Scientist: What stands out on this target, the ribonuclease VapC, is a pair of aspartates one helical stretch apart, close to a greasy patch. Here are the sequences. Numbering simply counts along each chain as shown, not by an antibody scheme.

Target, VapC: MSYLIDTNVLSELRRRSPDPGVAAWFAQRPATTLYVSVLTLGEIRKGIEGVTDDRRRQALLDWLETDLPAFFTGRVLPIDRAVADRWGRLVAAAGRPLPAIESLLAATALTHDLVLVTRNSKDFAGLPVVTLNPWST

Starting binder, a nanobody: QVQLVESGGGLVQAGGSLRLSCAASGSVSGIDAMGWYRQAPGKQRDFLAVITRGGITDYADSVKGRFTISRDNAKNTAYLQMNSLKVEDTAVYYCAAYVFKPTFAKYWGQGTQVTVSS

Folding the sequences together gives this model.
């Protein structure tokens, strides 16, 4: 079983005292089963651009630019042709407007047969993606 | 704890080659990835290459095709083969080791100077 982990999971694991359920879930998974989207890296970059404390900003930049690429080497998934095609089918079938980031994450998970690990399972309600919330298990 | 010692730096002519080594010691069984970085004077430390325990690699665009990372898991040593060196490759080169469980830990070496002359 392999997993696509989102921004909230990665941010939680960086906290000084992360949620025990999230930490335990992460510790029990081989690194080779954990994937991240390029969109999640972009969301982290967006968040860093709003940080005004120079020391905290530099620590977050080191995390984003060195640690995450090292941890996810070979497991950073692009929005490529296959994912974009899946996304188009997903959005067309939904019958309602879908937020772009969430629907692209769902399309990524579907394309690669991944469980989407997120705190916000309701954002994906009605979509054919399997989700897991490590905060509630 | 993990200790890292870089070696193989020095002076080399532009267009030349150099091979850096990074030997890890201490609690080495937990090392999941090793990487190479460099820092030129007055600049930030830049990512160059990373290799996982399983041999999966990634490279910065600026060195792709010229630099090759490898590792010897039995010796707990990572290598950086640097070919077609340019004056702009002059920097202190740092090795890093990553231990991912239970949460991220990162260790740095002290660095080795590489100077590329024209």
């Amino acid at each position: 079983m392999s997993y696509l982990i989102d921004t909230n999971v990665l941010s939680e694991l960086r906290r000084r005292s992360p949620d025990p359920g999230v930490a335990a879930w992460f510790a029990q998974r081989p690194a080779t089963t954990l994937y991240v989207s390029v969109l999640t890296l972009g969301e982290i970059r967006k968040g860093i651009e709003g940080v005004t404390d120079d020391r905290r900003r530099q620590a977050l930049l080191d995390w984003l630019e060195t640690d995450l690429p090292a941890f996810f080497t070979g497991r950073v998934l692009p929005i490529d042709r296959a994912v974009a095609d899946r996304w188009g089918r997903l959005v067309a079938a939904a019958g309602r407007p879908l937020p772009a980031i969430e629907s692209l994450l769902a399309a990524t998970a579907l394309t690669h047969d991944l469980v989407l690990v997120t705190r916000n399972s309701k954002d994906f309600a009605g979509l054919p993606v399997v989700t897991l919330n490590p905060w509630s298990t | 704890q993990v200790q890292l010692v870089e070696s193989g730096g020095g002076l080399v002519q532009a267009g030349g080659s150099l091979r850096l080594s990074c030997a890890a010691s201490g609690s080495v069984s937990g090392i999941d990835a090793m990487g190479w970085y460099r820092q030129a004077p007055g600049k930030q430390r830049d990512f160059l290459a990373v290799i996982t325990r399983g041999g999966i690699t990634d490279y910065a665009d600026s060195v792709k095709g010229r630099f090759t990372i490898s590792r010897d898991n039995a010796k707990n040593t990572a290598y950086l083969q640097m070919n077609s060196l340019k004056v702009e490759d002059t920097a202190v080169y740092y090795c890093a080791a990553y231990v991912f469980k239970p949460t991220f830990a990162k260790y740095w070496g002290q660095g080795t100077q590489v100077t590329v002359s024209s």

Colleague: The aspartates are Asp62 and Asp67 of the target. In the starting model, the binder's Lys106, in the third binding loop (CDR3), forms salt bridges with both. Nearby, Phe100 and Phe104 of the same loop rest on the target's Phe71. From the second loop (CDR2), Val50 and Ile56 reach the target's Thr73. Every structure and every outcome we discuss is a model's prediction; none is a laboratory measurement.

Scientist: The first trial pairs proline 102 to tryptophan with phenylalanine 104 to valine, both in CDR3. What do the old residues do?

Colleague: Pro102 only grazes the target's Ala27, while Phe104 lies against Phe71. The double mutant ranks worse than the starting design in the prediction, so the start remains the current lead. The model can't place the variant with confidence, leaving no new contacts to read. Valine is smaller than phenylalanine and not aromatic, which may weaken the hold on Phe71, but tryptophan 102 could equally be at fault.

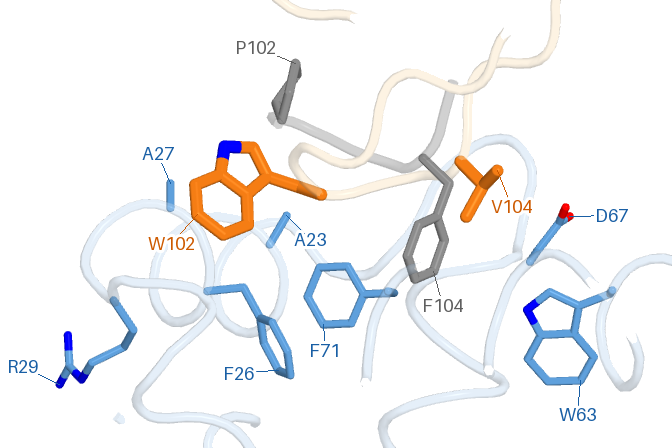
Proline 102 to tryptophan and phenylalanine 104 to valine, old side chains gray and new ones orange, near the target's Ala27, Asp67 and Phe71 in blue. Each close-up shows one of several predicted models, with close polar atoms joined by dashes; only those that persist from model to model count as bonds in the text.

Scientist: Next, a single mutation: alanine 105 to serine, between Phe104 and Lys106. Does Ala105 touch anything?

Colleague: Nothing on the target consistently. Even so, the serine variant comes out ahead in the prediction and becomes the current lead. Ser105 has no lasting target contact either, so the contacts don't explain the gain. An effect within the binder's own loop is possible, but that is a guess.

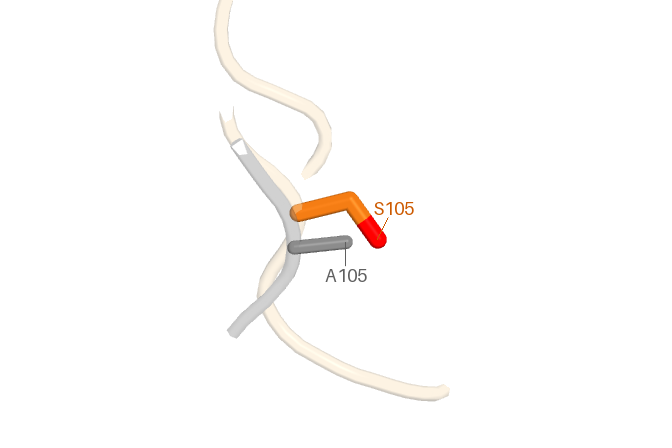
Alanine 105 to serine, with no target residue close enough to be drawn.

Scientist: With Ser105 kept, the third trial joins isoleucine 56 to asparagine in CDR2 and lysine 101 to methionine in CDR3.

Colleague: Ile56 sits on the target's Thr73. Lys101 lies against Phe26, and its side chain hydrogen-bonds to the backbone of Phe26 and Arg29. Predicted affinity falls sharply, and the lead stands. No reliable pose emerges. Methionine can't replace lysine's hydrogen bonds, which may matter, though the asparagine could share the blame.

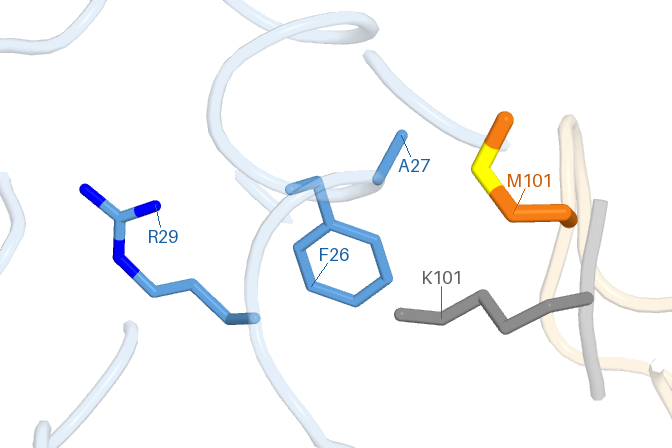
Lysine 101 to methionine, near the target's Phe26, Ala27 and Arg29.

Scientist: And aspartate 58 to serine in CDR2, together with phenylalanine 100 to leucine?

Colleague: Asp58 makes only slight contact with Thr73. Phe100 is more deeply engaged, against the target's Ala31, Ala70 and Phe71. This pair ranks far worse than the current lead, which is unchanged. The model settles on no trustworthy placement. Leucine is greasy but lacks an aromatic ring, a plausible loss beside Phe71; the pair alone can't say which mutation did the harm.

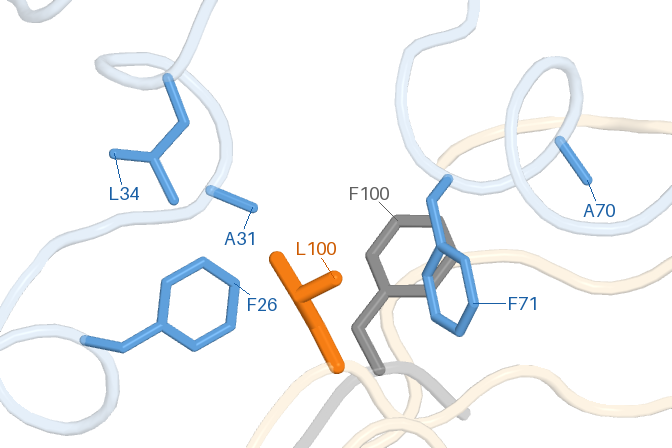
Phenylalanine 100 to leucine, near the target's Ala31, Ala70 and Phe71.

Scientist: The fifth trial takes isoleucine 56 to histidine and phenylalanine 104 to tyrosine. The second looks conservative.

Colleague: It adds just a hydroxyl. Ile56 is still on Thr73, and in the current lead Phe104 touches both Asp67 and Phe71. Together the mutations are predicted to impair binding severely, so neither is kept. The variant has no dependable pose. Both changes add polarity where the old side chains were purely greasy, which may be the problem, but their effects can't be separated.

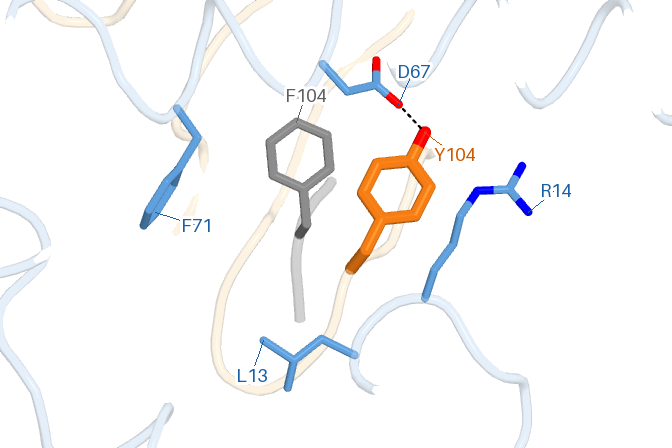
Phenylalanine 104 to tyrosine, near the target's Leu13, Asp67 and Phe71.

Scientist: What about phenylalanine 100 to valine with lysine 101 to leucine, two neighbors changed at once?

Colleague: Phe100 covers Ala31, Ala70 and Phe71; Lys101 holds the backbone of Phe26 and Arg29 and rests on Phe26. The double mutant comes out far behind the current lead in the prediction, and the lead carries on. Again, the modelled placement is too uncertain to interpret. The pair gives up an aromatic ring and a hydrogen-bonding side chain together, and either loss could contribute.

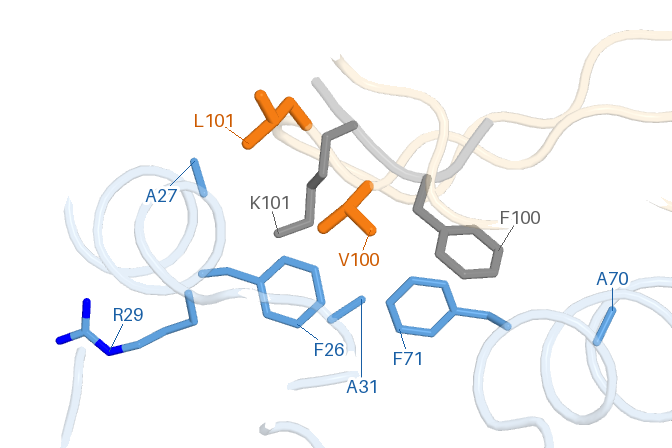
Phenylalanine 100 to valine and lysine 101 to leucine, near the target's Phe26, Arg29, Ala70 and Phe71.

Scientist: The seventh trial reaches the aspartate pair: phenylalanine 104 to tryptophan and lysine 106 to asparagine.

Colleague: Phe104 touches Asp67 and Phe71. Lys106 bridges Asp62 and Asp67 and also hydrogen-bonds to Thr66. The change is expected to reduce affinity by a large margin, and the lead holds. There is no confident arrangement to examine. Asparagine has no charge to offer two aspartates, a likely cost, although the bulkier tryptophan may also hurt.

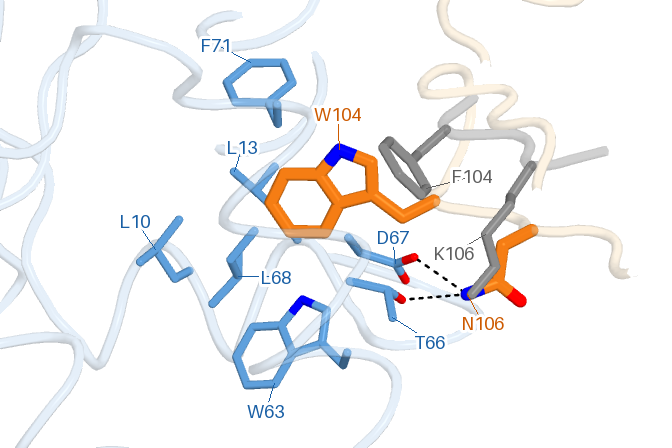
Phenylalanine 104 to tryptophan and lysine 106 to asparagine, near the target's Trp63, Thr66, Asp67 and Phe71.

Scientist: Now valine 50 to isoleucine in CDR2, with lysine 106 to arginine, which keeps the positive charge.

Colleague: Val50 rests on the target's Ala70 and Thr73, and Lys106 has the contacts just described. This pair ranks better in the prediction and becomes the current lead. Ile50 keeps both of Val50's contacts. Arg106 keeps both salt bridges and lies against Thr66, which the binder's Tyr98 now touches too. Both swaps preserve the old chemistry, which probably explains why they are tolerated; which one brings the gain is unresolved.

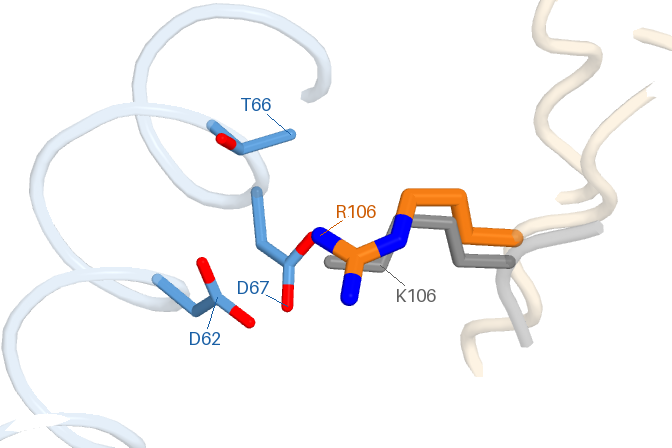
Lysine 106 to arginine, near the target's Asp62, Thr66 and Asp67.

Scientist: So Ile50, Ser105 and Arg106 are carried forward. The ninth trial puts two acids in CDR3: phenylalanine 100 to glutamate and lysine 101 to aspartate.

Colleague: In this lead Phe100 touches Ala70 and Phe71, while Lys101 still holds the Phe26 and Arg29 backbone and rests on Phe26. Predicted affinity drops steeply, and the lead is kept. The model finds no secure pose. A charged glutamate is a poor match for a greasy patch, which may be part of it, with the aspartate's share unknown.

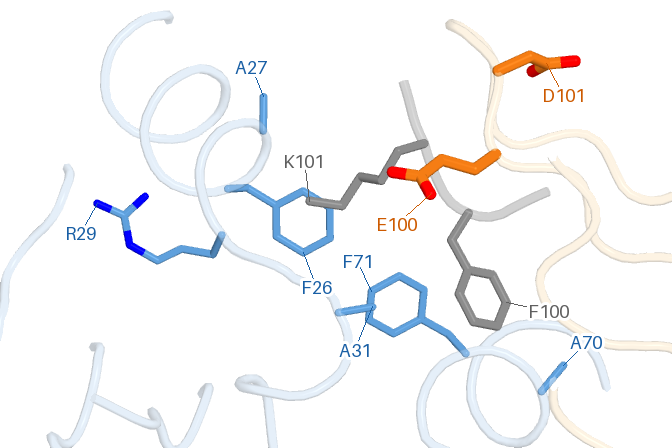
Phenylalanine 100 to glutamate and lysine 101 to aspartate, the variant laid onto the earlier design's pose, near the target's Phe26, Arg29, Ala70 and Phe71.

Scientist: Then isoleucine 50 to glutamate, again with phenylalanine 100 to leucine.

Colleague: Ile50 sits on Ala70 and Thr73, and Phe100 on Ala70 and Phe71. The combination ranks far worse than the current lead and is dropped. Its placement can't be trusted. Glutamate puts a charge where a greasy side chain sat, and leucine removes a ring; either could account for the fall.

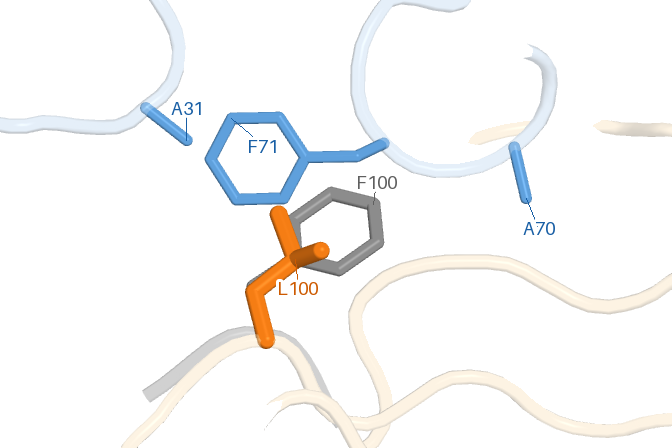
Phenylalanine 100 to leucine, the variant laid onto the earlier design's pose, near the target's Ala31, Ala70 and Phe71.

Scientist: The eleventh trial isolates one position: lysine 101 to arginine. The charge stays.

Colleague: Lys101 has its usual contacts, the Phe26 and Arg29 backbone and the Phe26 side chain. Arginine alone is predicted to impair binding badly, so lysine stays. No firm pose results. Positive charge is evidently not enough here; arginine's larger, differently shaped end may fit poorly, but the contacts can't confirm that.

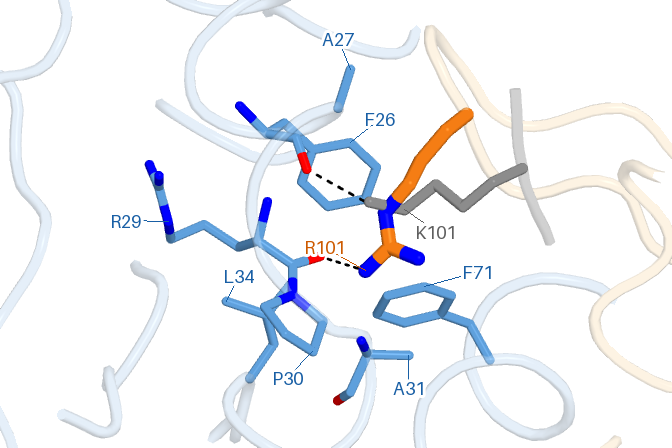
Lysine 101 to arginine, near the target's Phe26, Ala27, Arg29 and Phe71.

Scientist: And lysine 101 to tyrosine, which drops the charge altogether?

Colleague: From the same starting contacts, this variant ranks about level with the current lead, so it isn't carried forward. Tyr101 lies against Ala27, Ala31 and Phe71, and its side chain hydrogen-bonds to the Arg29 backbone. The aromatic contacts probably make up for what lysine loses at Phe26.

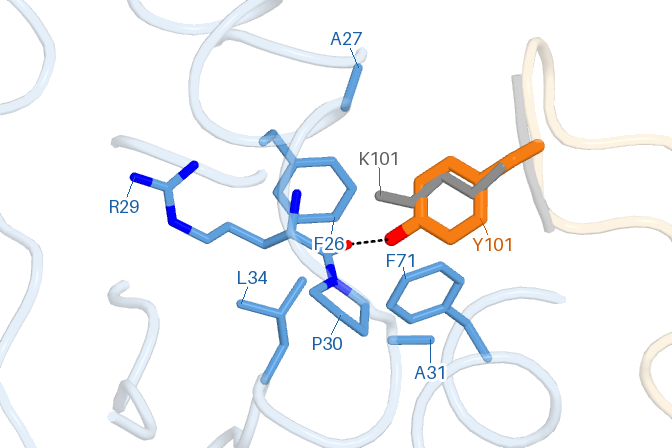
Lysine 101 to tyrosine, near the target's Ala27, Arg29, Ala31 and Phe71.

Scientist: Next, phenylalanine 100 to aspartate, on its own.

Colleague: Phe100 rests on Ala70 and Phe71. Aspartate comes out far behind in the prediction, and the lead is unchanged. There is no settled pose to inspect. With no partner mutation to blame, the loss belongs to this position, likely because a small charged side chain can't replace a greasy ring.

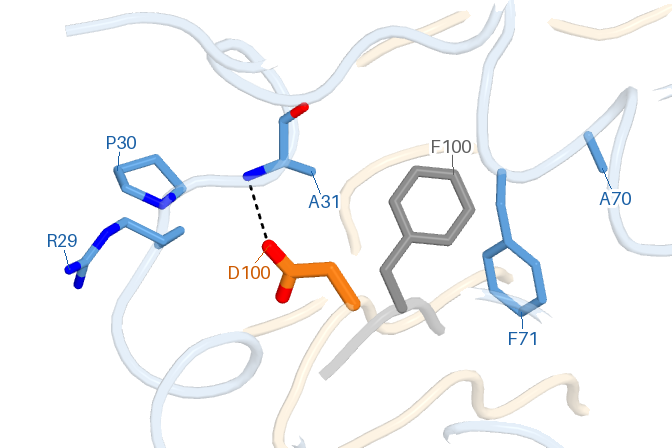
Phenylalanine 100 to aspartate, near the target's Ala31, Ala70 and Phe71.

Scientist: And phenylalanine 100 to leucine, this time alone?

Colleague: The old contacts are the same, Ala70 and Phe71. Leucine by itself is expected to reduce affinity greatly, so Phe100 stays. The model again gives no confident placement. Since leucine is greasy too, greasiness alone seems insufficient; the aromatic ring probably matters.

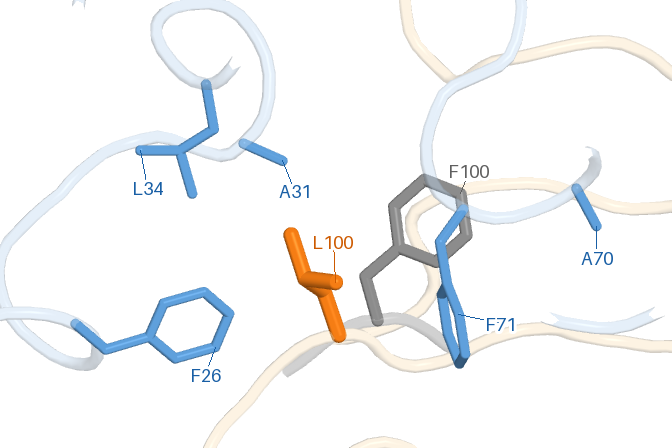
Phenylalanine 100 to leucine, near the target's Ala31, Ala70 and Phe71.

Scientist: The fifteenth trial combines aspartate 58 to asparagine with arginine 106 back to lysine.

Colleague: Asp58 just brushes Thr73; Arg106 bridges Asp62 and Asp67 and lies against Thr66. The pair is predicted to improve binding by a wide margin and becomes the current lead. The whole pose shifts. Lys106 keeps both salt bridges, and Asn58 has no steady contact. Tyr37 trades Thr66 for Asp62, gaining a hydrogen bond there, and Gln44 now meets Gln58, while Ile50 loses Ala70 and Thr73. Because the charge at 106 is unchanged, the gain probably comes with the new pose, and neither mutation can claim it alone.

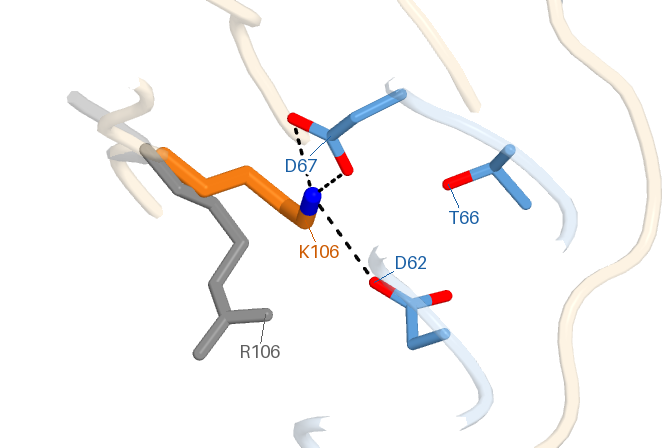
Arginine 106 to lysine, the old binder laid onto the new pose, near the target's Asp62, Thr66 and Asp67.

Scientist: Where does that leave the design overall?

Colleague: That lead is the best of the series, predicted far better than the start. It differs by isoleucine 50, asparagine 58 and serine 105, with lysine back at 106.

Final binder: QVQLVESGGGLVQAGGSLRLSCAASGSVSGIDAMGWYRQAPGKQRDFLAIITRGGITNYADSVKGRFTISRDNAKNTAYLQMNSLKVEDTAVYYCAAYVFKPTFSKYWGQGTQVTVSS

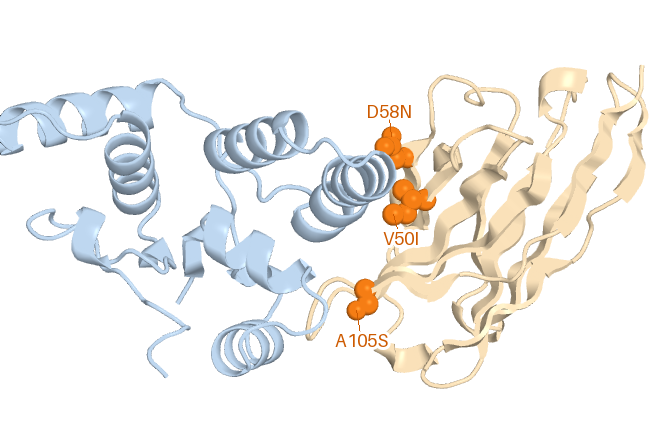
The whole final complex, target pale blue and binder pale orange, with the side chains that differ from the start as orange spheres.

Scientist: So what does this target want from a binder?

Colleague: The predictions favor a CDR3 that pairs charge with aromatic rings. Position 106 should be positive: lysine and arginine both bridge Asp62 and Asp67, while uncharged asparagine failed, though alongside another mutation. Position 100 wants phenylalanine, which meets Asp67, Ala70 and Phe71; leucine and aspartate each failed alone.

Scientist: And the other positions?

Colleague: Phe104 reaches furthest in the final model, touching Leu13, Phe26, Trp63, Asp67, Leu68 and Phe71. Valine, tyrosine and tryptophan all did badly there, but always with a partner, so keeping phenylalanine is prudent rather than proven. Position 101 accepts lysine or tyrosine, both able to hold the Arg29 backbone; arginine is best avoided. Around them, Tyr98 meets Thr66 and Asp67, and Tyr37 meets Asp62. In CDR2, keep Ile56 greasy against Thr73, since its polar replacements failed, though only in pairs. A greasy residue at 50 is the safer choice, with the case against glutamate clouded by its partner. Serine at 105 is favored without a contact to explain it.